Mutating a nanobody against heat shock protein HspQ

The starting design is a 126-residue nanobody set against heat shock protein HspQ from Candidatus Marinimicrobia, or possibly one domain of it. All structures and effects on binding are computed rather than measured, and reflect how a structure prediction model judges the interface.

Target sequence: MAYKFKIGHVVHHQRYDYFGVIFHADEVCRAEDRWYYRNRTQPTRQQPWYNVLVDGGSETYVAEENLEFDRTGKRIVHPMLNQMFLSYHDGRYFEMSLN

Starting nanobody sequence: EVQLQASGGGLVQAGGSLRLSCAASGRTFSINSVAWFRQAPGKEREFVTAIEPILNKTSYTDSVKGRFTISRDNAKNTVYLEMNSLKPEDTAVYYCATIVLGPLELTTGEDDYDYWGQGTQVTVSS

The predicted pose of the binder on its target:
Amino acid sequence: MAYKFKIGHVVHHQRYDYFGVIFHADEVCRAEDRWYYRNRTQPTRQQPWYNVLVDGGSETYVAEENLEFDRTGKRIVHPMLNQMFLSYHDGRYFEMSLN
Amino acid sequence: EVQLQASGGGLVQAGGSLRLSCAASGRTFSINSVAWFRQAPGKEREFVTAIEPILNKTSYTDSVKGRFTISRDNAKNTVYLEMNSLKPEDTAVYYCATIVLGPLELTTGEDDYDYWGQGTQVTVSS
Repeated sequence: MAYKFKIGHVVHHQRYDYFGVIFHADEVCRAEDRWYYRNRTQPTRQQPWYNVLVDGGSETYVAEENLEFDRTGKRIVHPMLNQMFLSYHDGRYFEMSLN
Repeated sequence: EVQLQASGGGLVQAGGSLRLSCAASGRTFSINSVAWFRQAPGKEREFVTAIEPILNKTSYTDSVKGRFTISRDNAKNTVYLEMNSLKPEDTAVYYCATIVLGPLELTTGEDDYDYWGQGTQVTVSS
């Protein structure tokens, strides 16, 4: 699967209108069926799914089709942000241990 | 993995107030919906209130509306339940519970909650 987003990208959720930072990606949905079917919608599992640090706190797990790149330059506030990322440039945060 | 600790219970006279706390540890940034349930002696555990912080949704069972307020402090990884105008029928062990990874629609079914704290006793005397 080709990923649309990379670790550290700032994204916007189209349906729920929230912003966040990608910190993990799966080639297909890895969530258990119980969690998957508790969502309002069931986007196909056969696409990339991302873990997102949500602005203001919390975490989501989101299908690629529901996300778009942030175009606003919004700064994300999350307790884990400084623990996972060192810097920010052009809509993307960069990890402390990038090789 | 999330651990929850409920606290703030006690003995109070009818009409009084208490604030319960549900403090989280472990993978706390994954926490989404948090709910309070309660169980009176000899009765089944029942839904009281829940909060979903991303969609800014709250829900209250009818018997507590206007008297109880749920709130969340993400910086402290703690959810609060402010209980006012307490009645003897509010006497119960209060439990907090959570679902991780949001946003999810609020639910009142206890079987939908993945992580549970130990309870805190609230006793309201006449």

Numbering runs sequentially along each chain and follows no antibody scheme. In CDR1, the nanobody's Arg27 and Ser30 engage the target's Glu59, while its Phe29 rests against the target's Leu53, Glu59, His78 and Met80. In CDR2, its Ile54 and Leu55 meet the target's Tyr18 and Tyr16, respectively. CDR3 lies along the target's Trp35, Glu59 and Thr60, and its acidic Glu105 and Asp114 pair with the target's Arg40, Arg34 and Arg38. Each variant changes the nanobody alone and is made from the best design so far, initially this one.

1. The mutation L101F replaces a CDR3 leucine that lies against the target's Trp35 and Glu59 and hydrogen-bonds to Trp35 through its backbone. In this variant, predicted recognition of the target is far poorer than in the starting design. The model cannot place the nanobody reliably. Phenylalanine is also hydrophobic, so the trouble may be the size and rigidity of its ring.

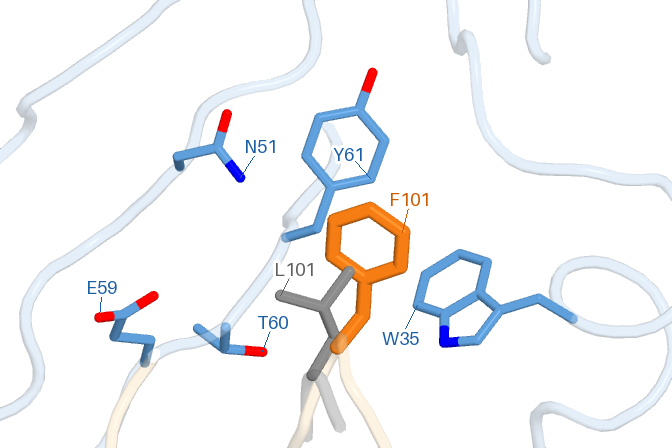
L101F near the target's Trp35, Glu59, Thr60 and Tyr61, with the old side chain gray, the new one orange and target residues blue. Here and below, any dashes link polar atoms that lie close in one sampled model; the description keeps to bonds found in a majority of the models.

2. L101N changes the same leucine, and G102A changes its neighbor, which shares a backbone hydrogen bond with the target's Glu59. With this pair, the modelled interaction is severely undermined, and no dependable arrangement emerges. Asparagine gives up nonpolar surface and alanine restricts the backbone, so either could be responsible.

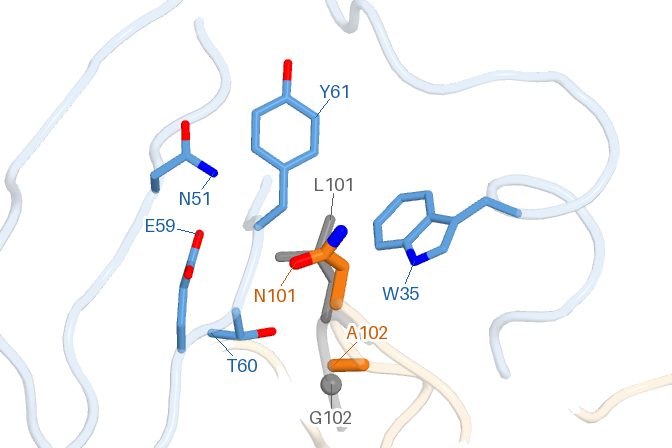
L101N and G102A beside the target's Trp35, Glu59, Thr60 and Tyr61.

3. R27Y alters the CDR1 arginine that forms a salt bridge with the target's Glu59, and D114N alters the CDR3 aspartate paired with the target's Arg34 and Arg38. Computed scoring places the variant far below the starting design. Its position on the target is uncertain. Both replacements are neutral, which suggests that charge pairing matters at one or both sites.

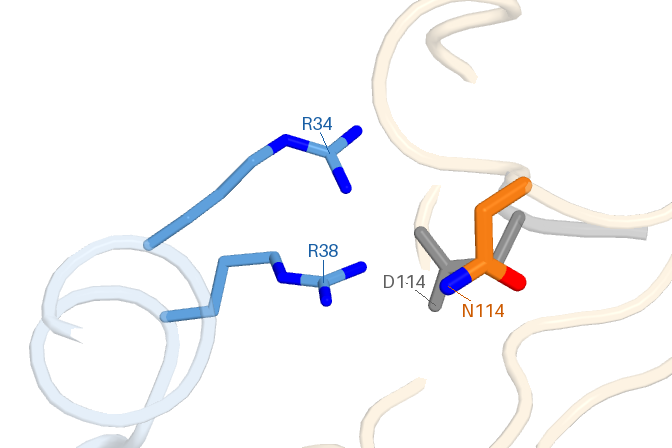
D114N by the target's Arg34 and Arg38, with the variant laid onto the earlier design's pose.

4. L101I exchanges the leucine contacting the target's Trp35 and Glu59 for its isomer. Predicted binding improves, and this variant becomes the best design so far. Ile101 keeps the backbone bond to Trp35, but its side chain now meets the target's Glu59, Thr60 and Tyr61. The nanobody's Pro103 shifts from the target's Tyr16, Tyr18 and Thr60 to Arg38 and Asn39, and its Asn32 gains a hydrogen bond to the target's Ser58. Isoleucine branches closer to the backbone, a shape that probably fits this target strand better. Ile101 is carried forward.

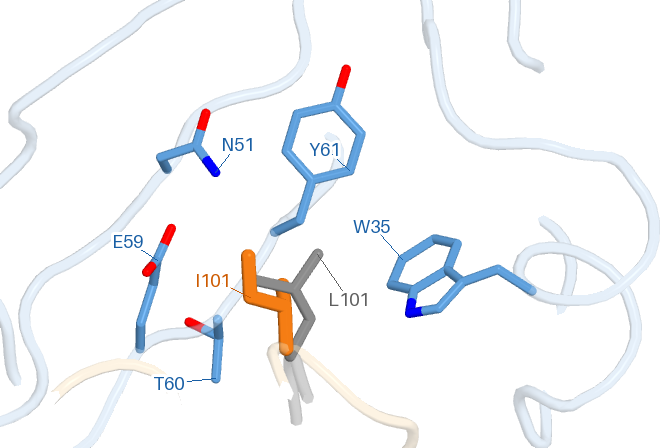
L101I among the target's Trp35, Glu59, Thr60 and Tyr61.

5. P103F replaces the CDR3 proline now resting against the target's Arg38 and Asn39. Recognition of the target is predicted to be much poorer than in the best design so far, and the model finds no trustworthy placement. Proline restrains the backbone, so phenylalanine may loosen the loop as well as crowd its surroundings.

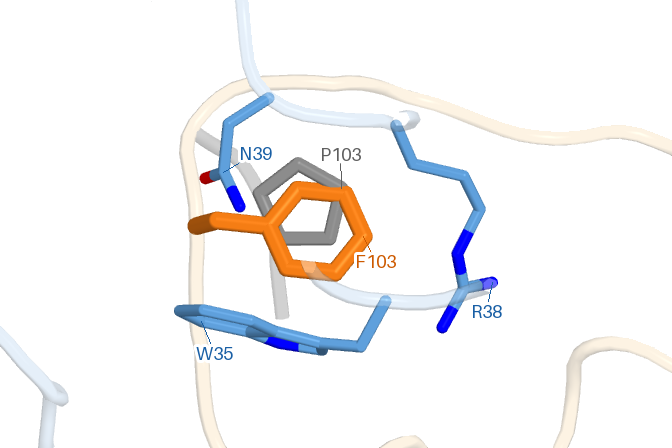
P103F near the target's Trp35, Arg38 and Asn39.

6. F29L and S30H change adjacent CDR1 residues. Phe29 touches the target's Leu53, Glu59, His78 and Met80 and forms a backbone bond with Glu59, to which Ser30 also hydrogen-bonds. Due to these mutations, the computed interaction is badly weakened, leaving the docking in doubt. Leucine may cover too little of the largely nonpolar patch, or histidine may be too bulky to stand in for serine.

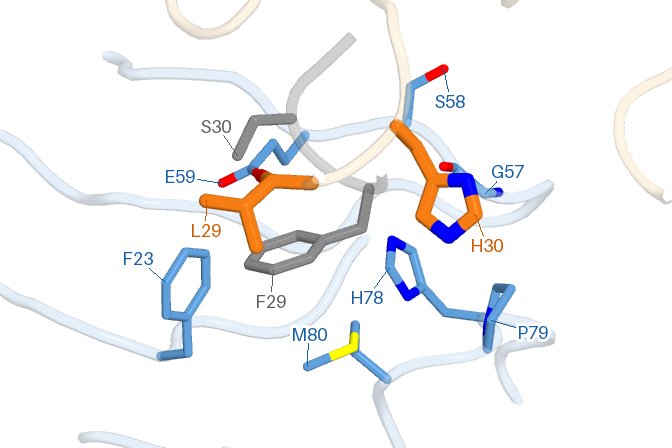
F29L and S30H beside the target's Phe23, Glu59, His78 and Met80.

7. D112F replaces a CDR3 aspartate that forms a salt bridge with the target's Arg34 and lies against its Arg38, bonding to it through the backbone. Scoring puts predicted binding well below that of the best design so far. No reliable complex results. A likely reason is that a large neutral ring cannot offset the charge of these helical arginines as a carboxylate does.

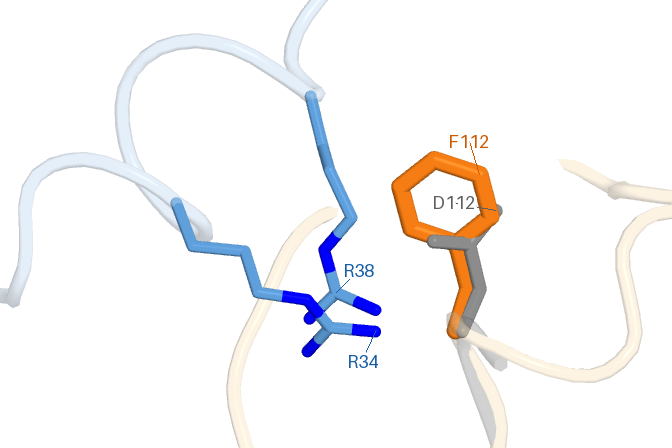
D112F by the target's Arg34 and Arg38, with the variant laid onto the earlier design's pose.

8. I31Y and N32E both fall in CDR1. The backbone of Ile31 hydrogen-bonds to the target's Ser58, while Asn32 bonds to Ser58 and to the backbone of the target's Glu59. Predicted binding suffers greatly, and the model is unsure where the nanobody sits. Glutamate brings a negative charge near Glu59 and tyrosine adds bulk, but their effects cannot be separated.

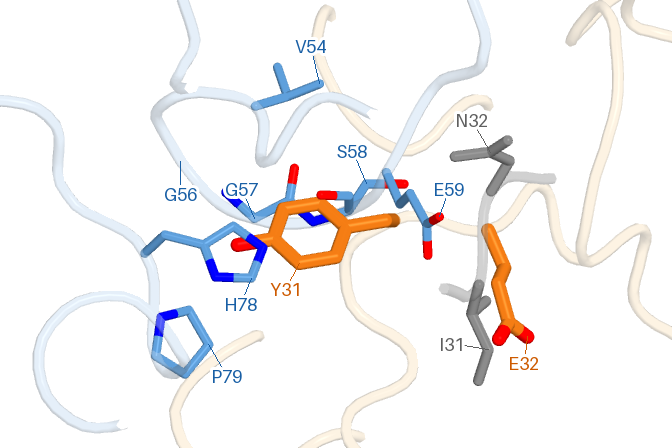
I31Y and N32E near the target's Ser58, Glu59 and His78, with the variant laid onto the earlier design's pose.

9. I54Q replaces the CDR2 isoleucine nestled against the target's Tyr18, Val54 and Ser58. In this variant, modelled recognition is far poorer than in the best design so far. Gln54 only grazes the target's Val54, Gly57 and Ser58, and the Tyr18 contact disappears. Elsewhere, the nanobody's Phe29 and Gly102 gain backbone bonds to the target, while its Asn32 loses the bond to Ser58. A polar amide seems a poor substitute for hydrocarbon against a tyrosine ring and a valine.

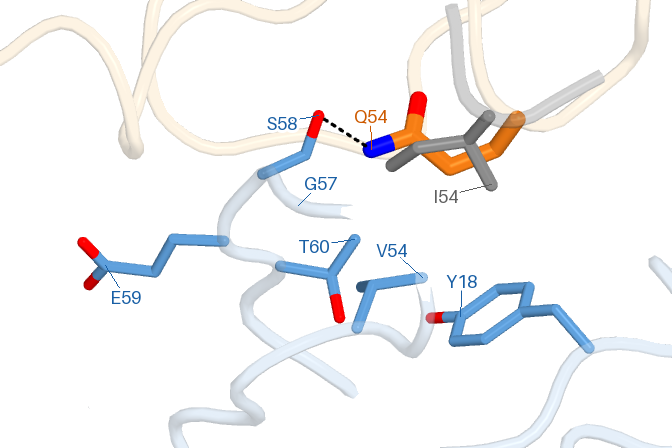
I54Q beside the target's Tyr18, Val54, Gly57 and Ser58.

10. G102R introduces arginine at a CDR3 glycine that now only brushes the target's Trp35. Due to G102R, the predicted interaction is severely undermined, with no settled placement. So slight a contact does not explain the loss. The loop may need glycine's flexibility or lack room for a long side chain.

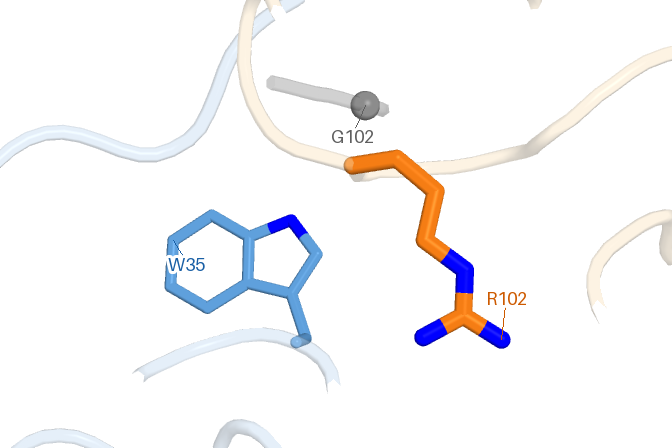
G102R next to the target's Trp35.

11. R27Y again alters the partner of the target's Glu59, this time with L104T, at a CDR3 leucine lying against the target's Tyr16 and Tyr18. Computed scoring places the pair far below the best design so far, and the geometry is unreliable. Both poor variants containing Tyr27 lack the arginine's salt bridge, but threonine's hydroxyl may also sit badly against the target's rings.

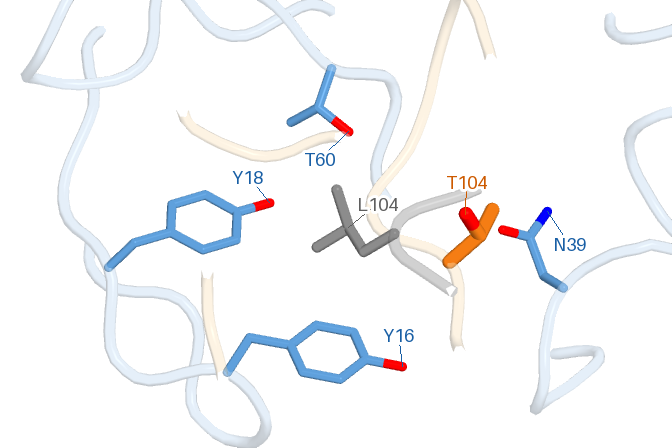
L104T near the target's Tyr16, Tyr18, Asn39 and Thr60.

12. I101E replaces the isoleucine that contacts the target's Glu59, Thr60 and Tyr61 and bonds through its backbone to Trp35. Binding is predicted to suffer heavily, and the model cannot settle on a complex. Glutamate probably trades a snug nonpolar fit for repulsion from Glu59.

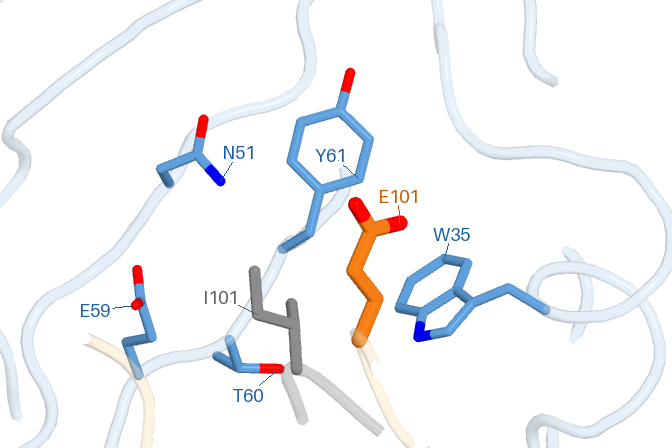
I101E among the target's Trp35, Glu59, Thr60 and Tyr61.

13. P53L changes a CDR2 proline that has no persistent contact with the target. Predicted recognition is about equal to that of the best design so far. Leu53 likewise stays clear of the target, which probably explains the tolerance. The nanobody's Phe29 gains a backbone bond to the target's Ser58, and its Ser30 settles against Glu59, without evident benefit. The mutation is not kept.

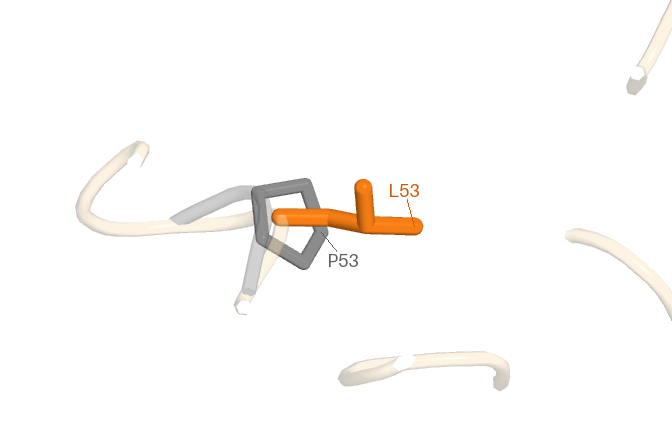
P53L, with no target residue close enough to be drawn.

14. N32S shortens the CDR1 residue bonded to the target's Ser58 and Glu59, and P103D replaces the proline against the target's Arg38 and Asn39. With both mutations, the modelled interaction is greatly weakened, and its arrangement is uncertain. Serine may not reach asparagine's partners. Aspartate might seem suited to Arg38, but it also removes proline's restraint on the loop.

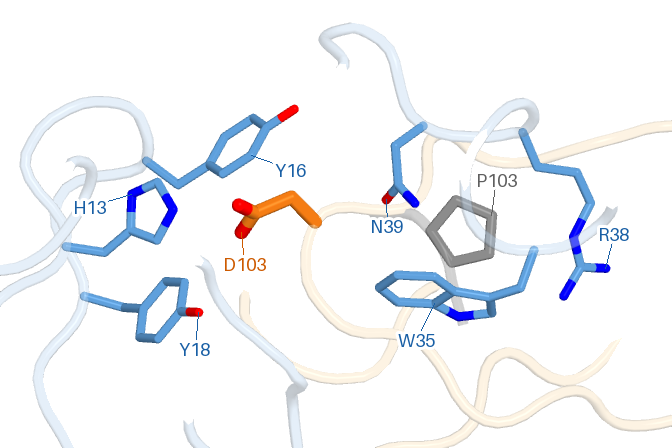
P103D near the target's Tyr16, Trp35, Arg38 and Asn39, with the variant laid onto the earlier design's pose.

15. L104G removes the side chain that lies against the target's Tyr16 and Tyr18. Scoring sets its expected binding far below that of the best design so far. The model offers no credible docking. Glycine presumably leaves the rings uncovered, and it may also make CDR3 too flexible.

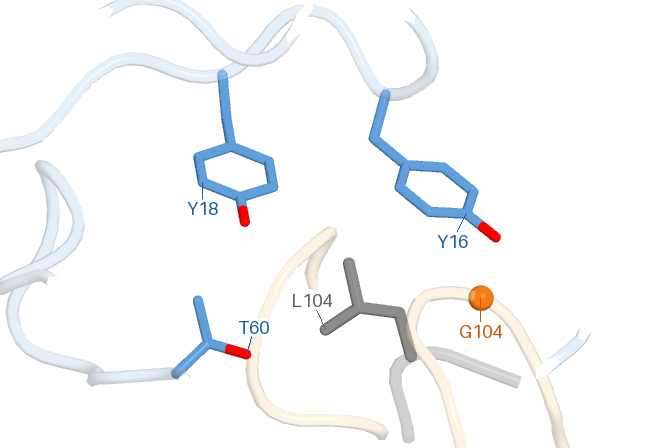
L104G beside the target's Tyr16, Tyr18 and Thr60.

16. F29W enlarges the ring touching the target's Leu53, Glu59, His78 and Met80, and L104V shortens the leucine at the target's Tyr16 and Tyr18. Predicted binding improves, making this the best design so far, and both mutations are carried forward. Trp29 retains the old side-chain contacts and also reaches the target's Phe23 and Met84, while its backbone bond moves from Glu59 to Ser58. Val104 touches only Tyr16, against which the nanobody's Glu105 now also rests. Fuller coverage of the nonpolar patch by tryptophan is a plausible explanation, but neither mutation is tested alone.

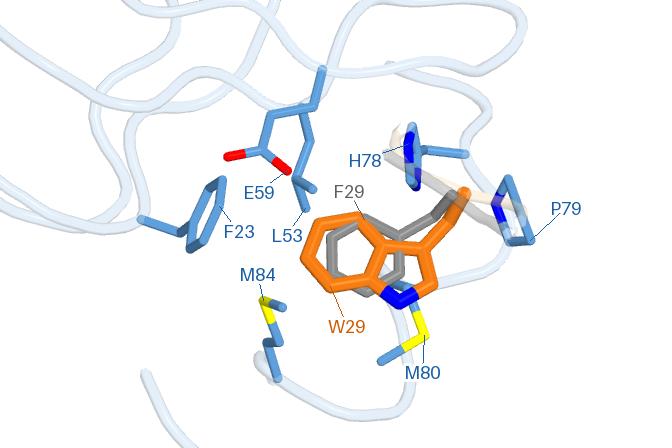
F29W against the target's Phe23, Leu53, His78, Met80 and Met84.

17. D114R reverses the charge of the CDR3 aspartate paired with the target's Arg38. In this variant, computed recognition is much poorer than in the best design so far. Arg114 makes no lasting contact with the target. The nanobody's Asp112 takes up a salt bridge with Arg38 but loses its backbone bond there, and its Glu105 parts from the target's Tyr16. A new backbone bond between the nanobody's Gly102 and the target's Tyr61 does not compensate. Losing an acid beside Arg38, with repulsion in its place, is the likely cause.

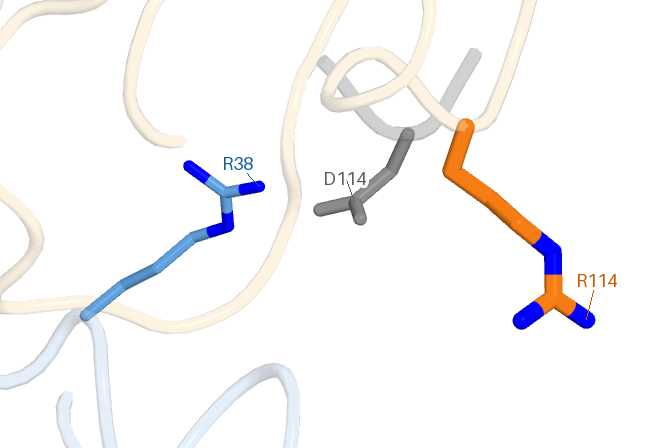
D114R near the target's Arg38.

18. R27I replaces the arginine paired with the target's Glu59. E105I replaces a CDR3 glutamate that lies against the target's Tyr16 and Arg40, hydrogen-bonding to the first and forming a salt bridge with the second. Due to these mutations, the predicted interaction is severely undermined, and no placement is convincing. Isoleucine can supply neither charge pair, although the cost of each loss is unknown.

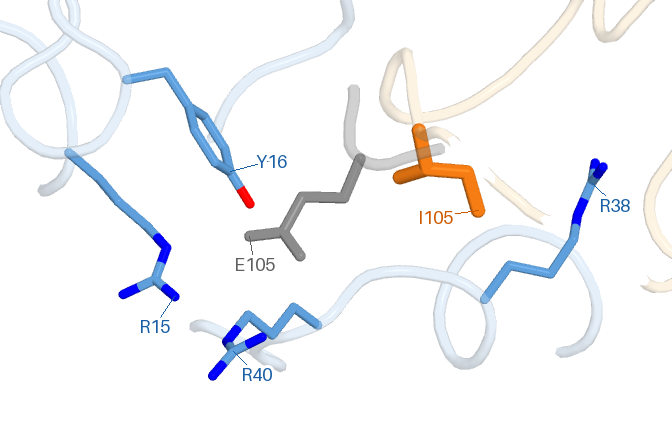
E105I near the target's Arg15, Tyr16, Arg38 and Arg40, with the variant laid onto the earlier design's pose.

19. I101Y changes the isoleucine against the target's Glu59, Thr60 and Tyr61, and P103E changes the proline, which now only skims the target's Arg38 and Asn39. Computed scoring places the variant far below the best design so far, with no dependable structure for the complex. The result agrees with the earlier difficulties with a ring at position 101 and with replacing Pro103, though it isolates neither.

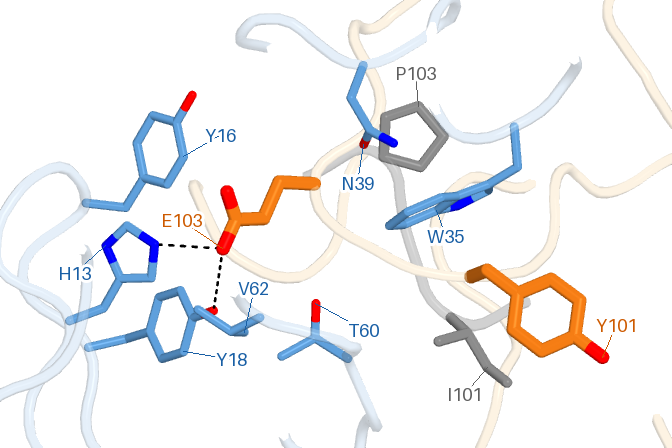
I101Y and P103E near the target's Tyr16, Tyr18, Trp35 and Thr60.

The best design overall is variant 16, which carries F29W, L101I and L104V. It is predicted to bind far better than the starting design, and its interface is modelled with confidence.

Final nanobody sequence: EVQLQASGGGLVQAGGSLRLSCAASGRTWSINSVAWFRQAPGKEREFVTAIEPILNKTSYTDSVKGRFTISRDNAKNTVYLEMNSLKPEDTAVYYCATIVIGPVELTTGEDDYDYWGQGTQVTVSS

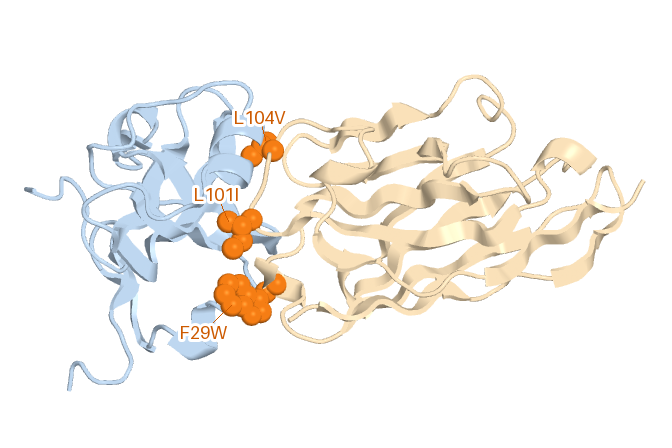
The whole final complex, with the target pale blue, the nanobody pale orange and the side chains that differ from the start as orange spheres.

For this target, the predictions favor nonpolar side chains of the proper shape, flanked by complementary charges. Nanobody position 29 suits a large aromatic residue, with tryptophan spanning the target's Phe23, Leu53, His78, Met80 and Met84. Position 101 suits isoleucine along the target's Glu59 to Tyr61. Position 54 needs a hydrophobic side chain against the target's Tyr18 and Val54, and position 104 an aliphatic one, leucine or valine, against its Tyr16.

The predictions also favor keeping the nanobody's Asp112 and Asp114 facing the target's Arg34 and Arg38. The nanobody's Arg27 and Glu105, paired with the target's Glu59 and Arg40, and its hydrogen-bonding residues at positions 30 to 32 appear worth retaining too, although they are changed only in double mutants. The changes to avoid are rings or acids at 101, a polar residue at 54, glycine at 104, loss of the acidic CDR3 charges, and replacement of Gly102 or Pro103, which touch the target little but probably shape the loop.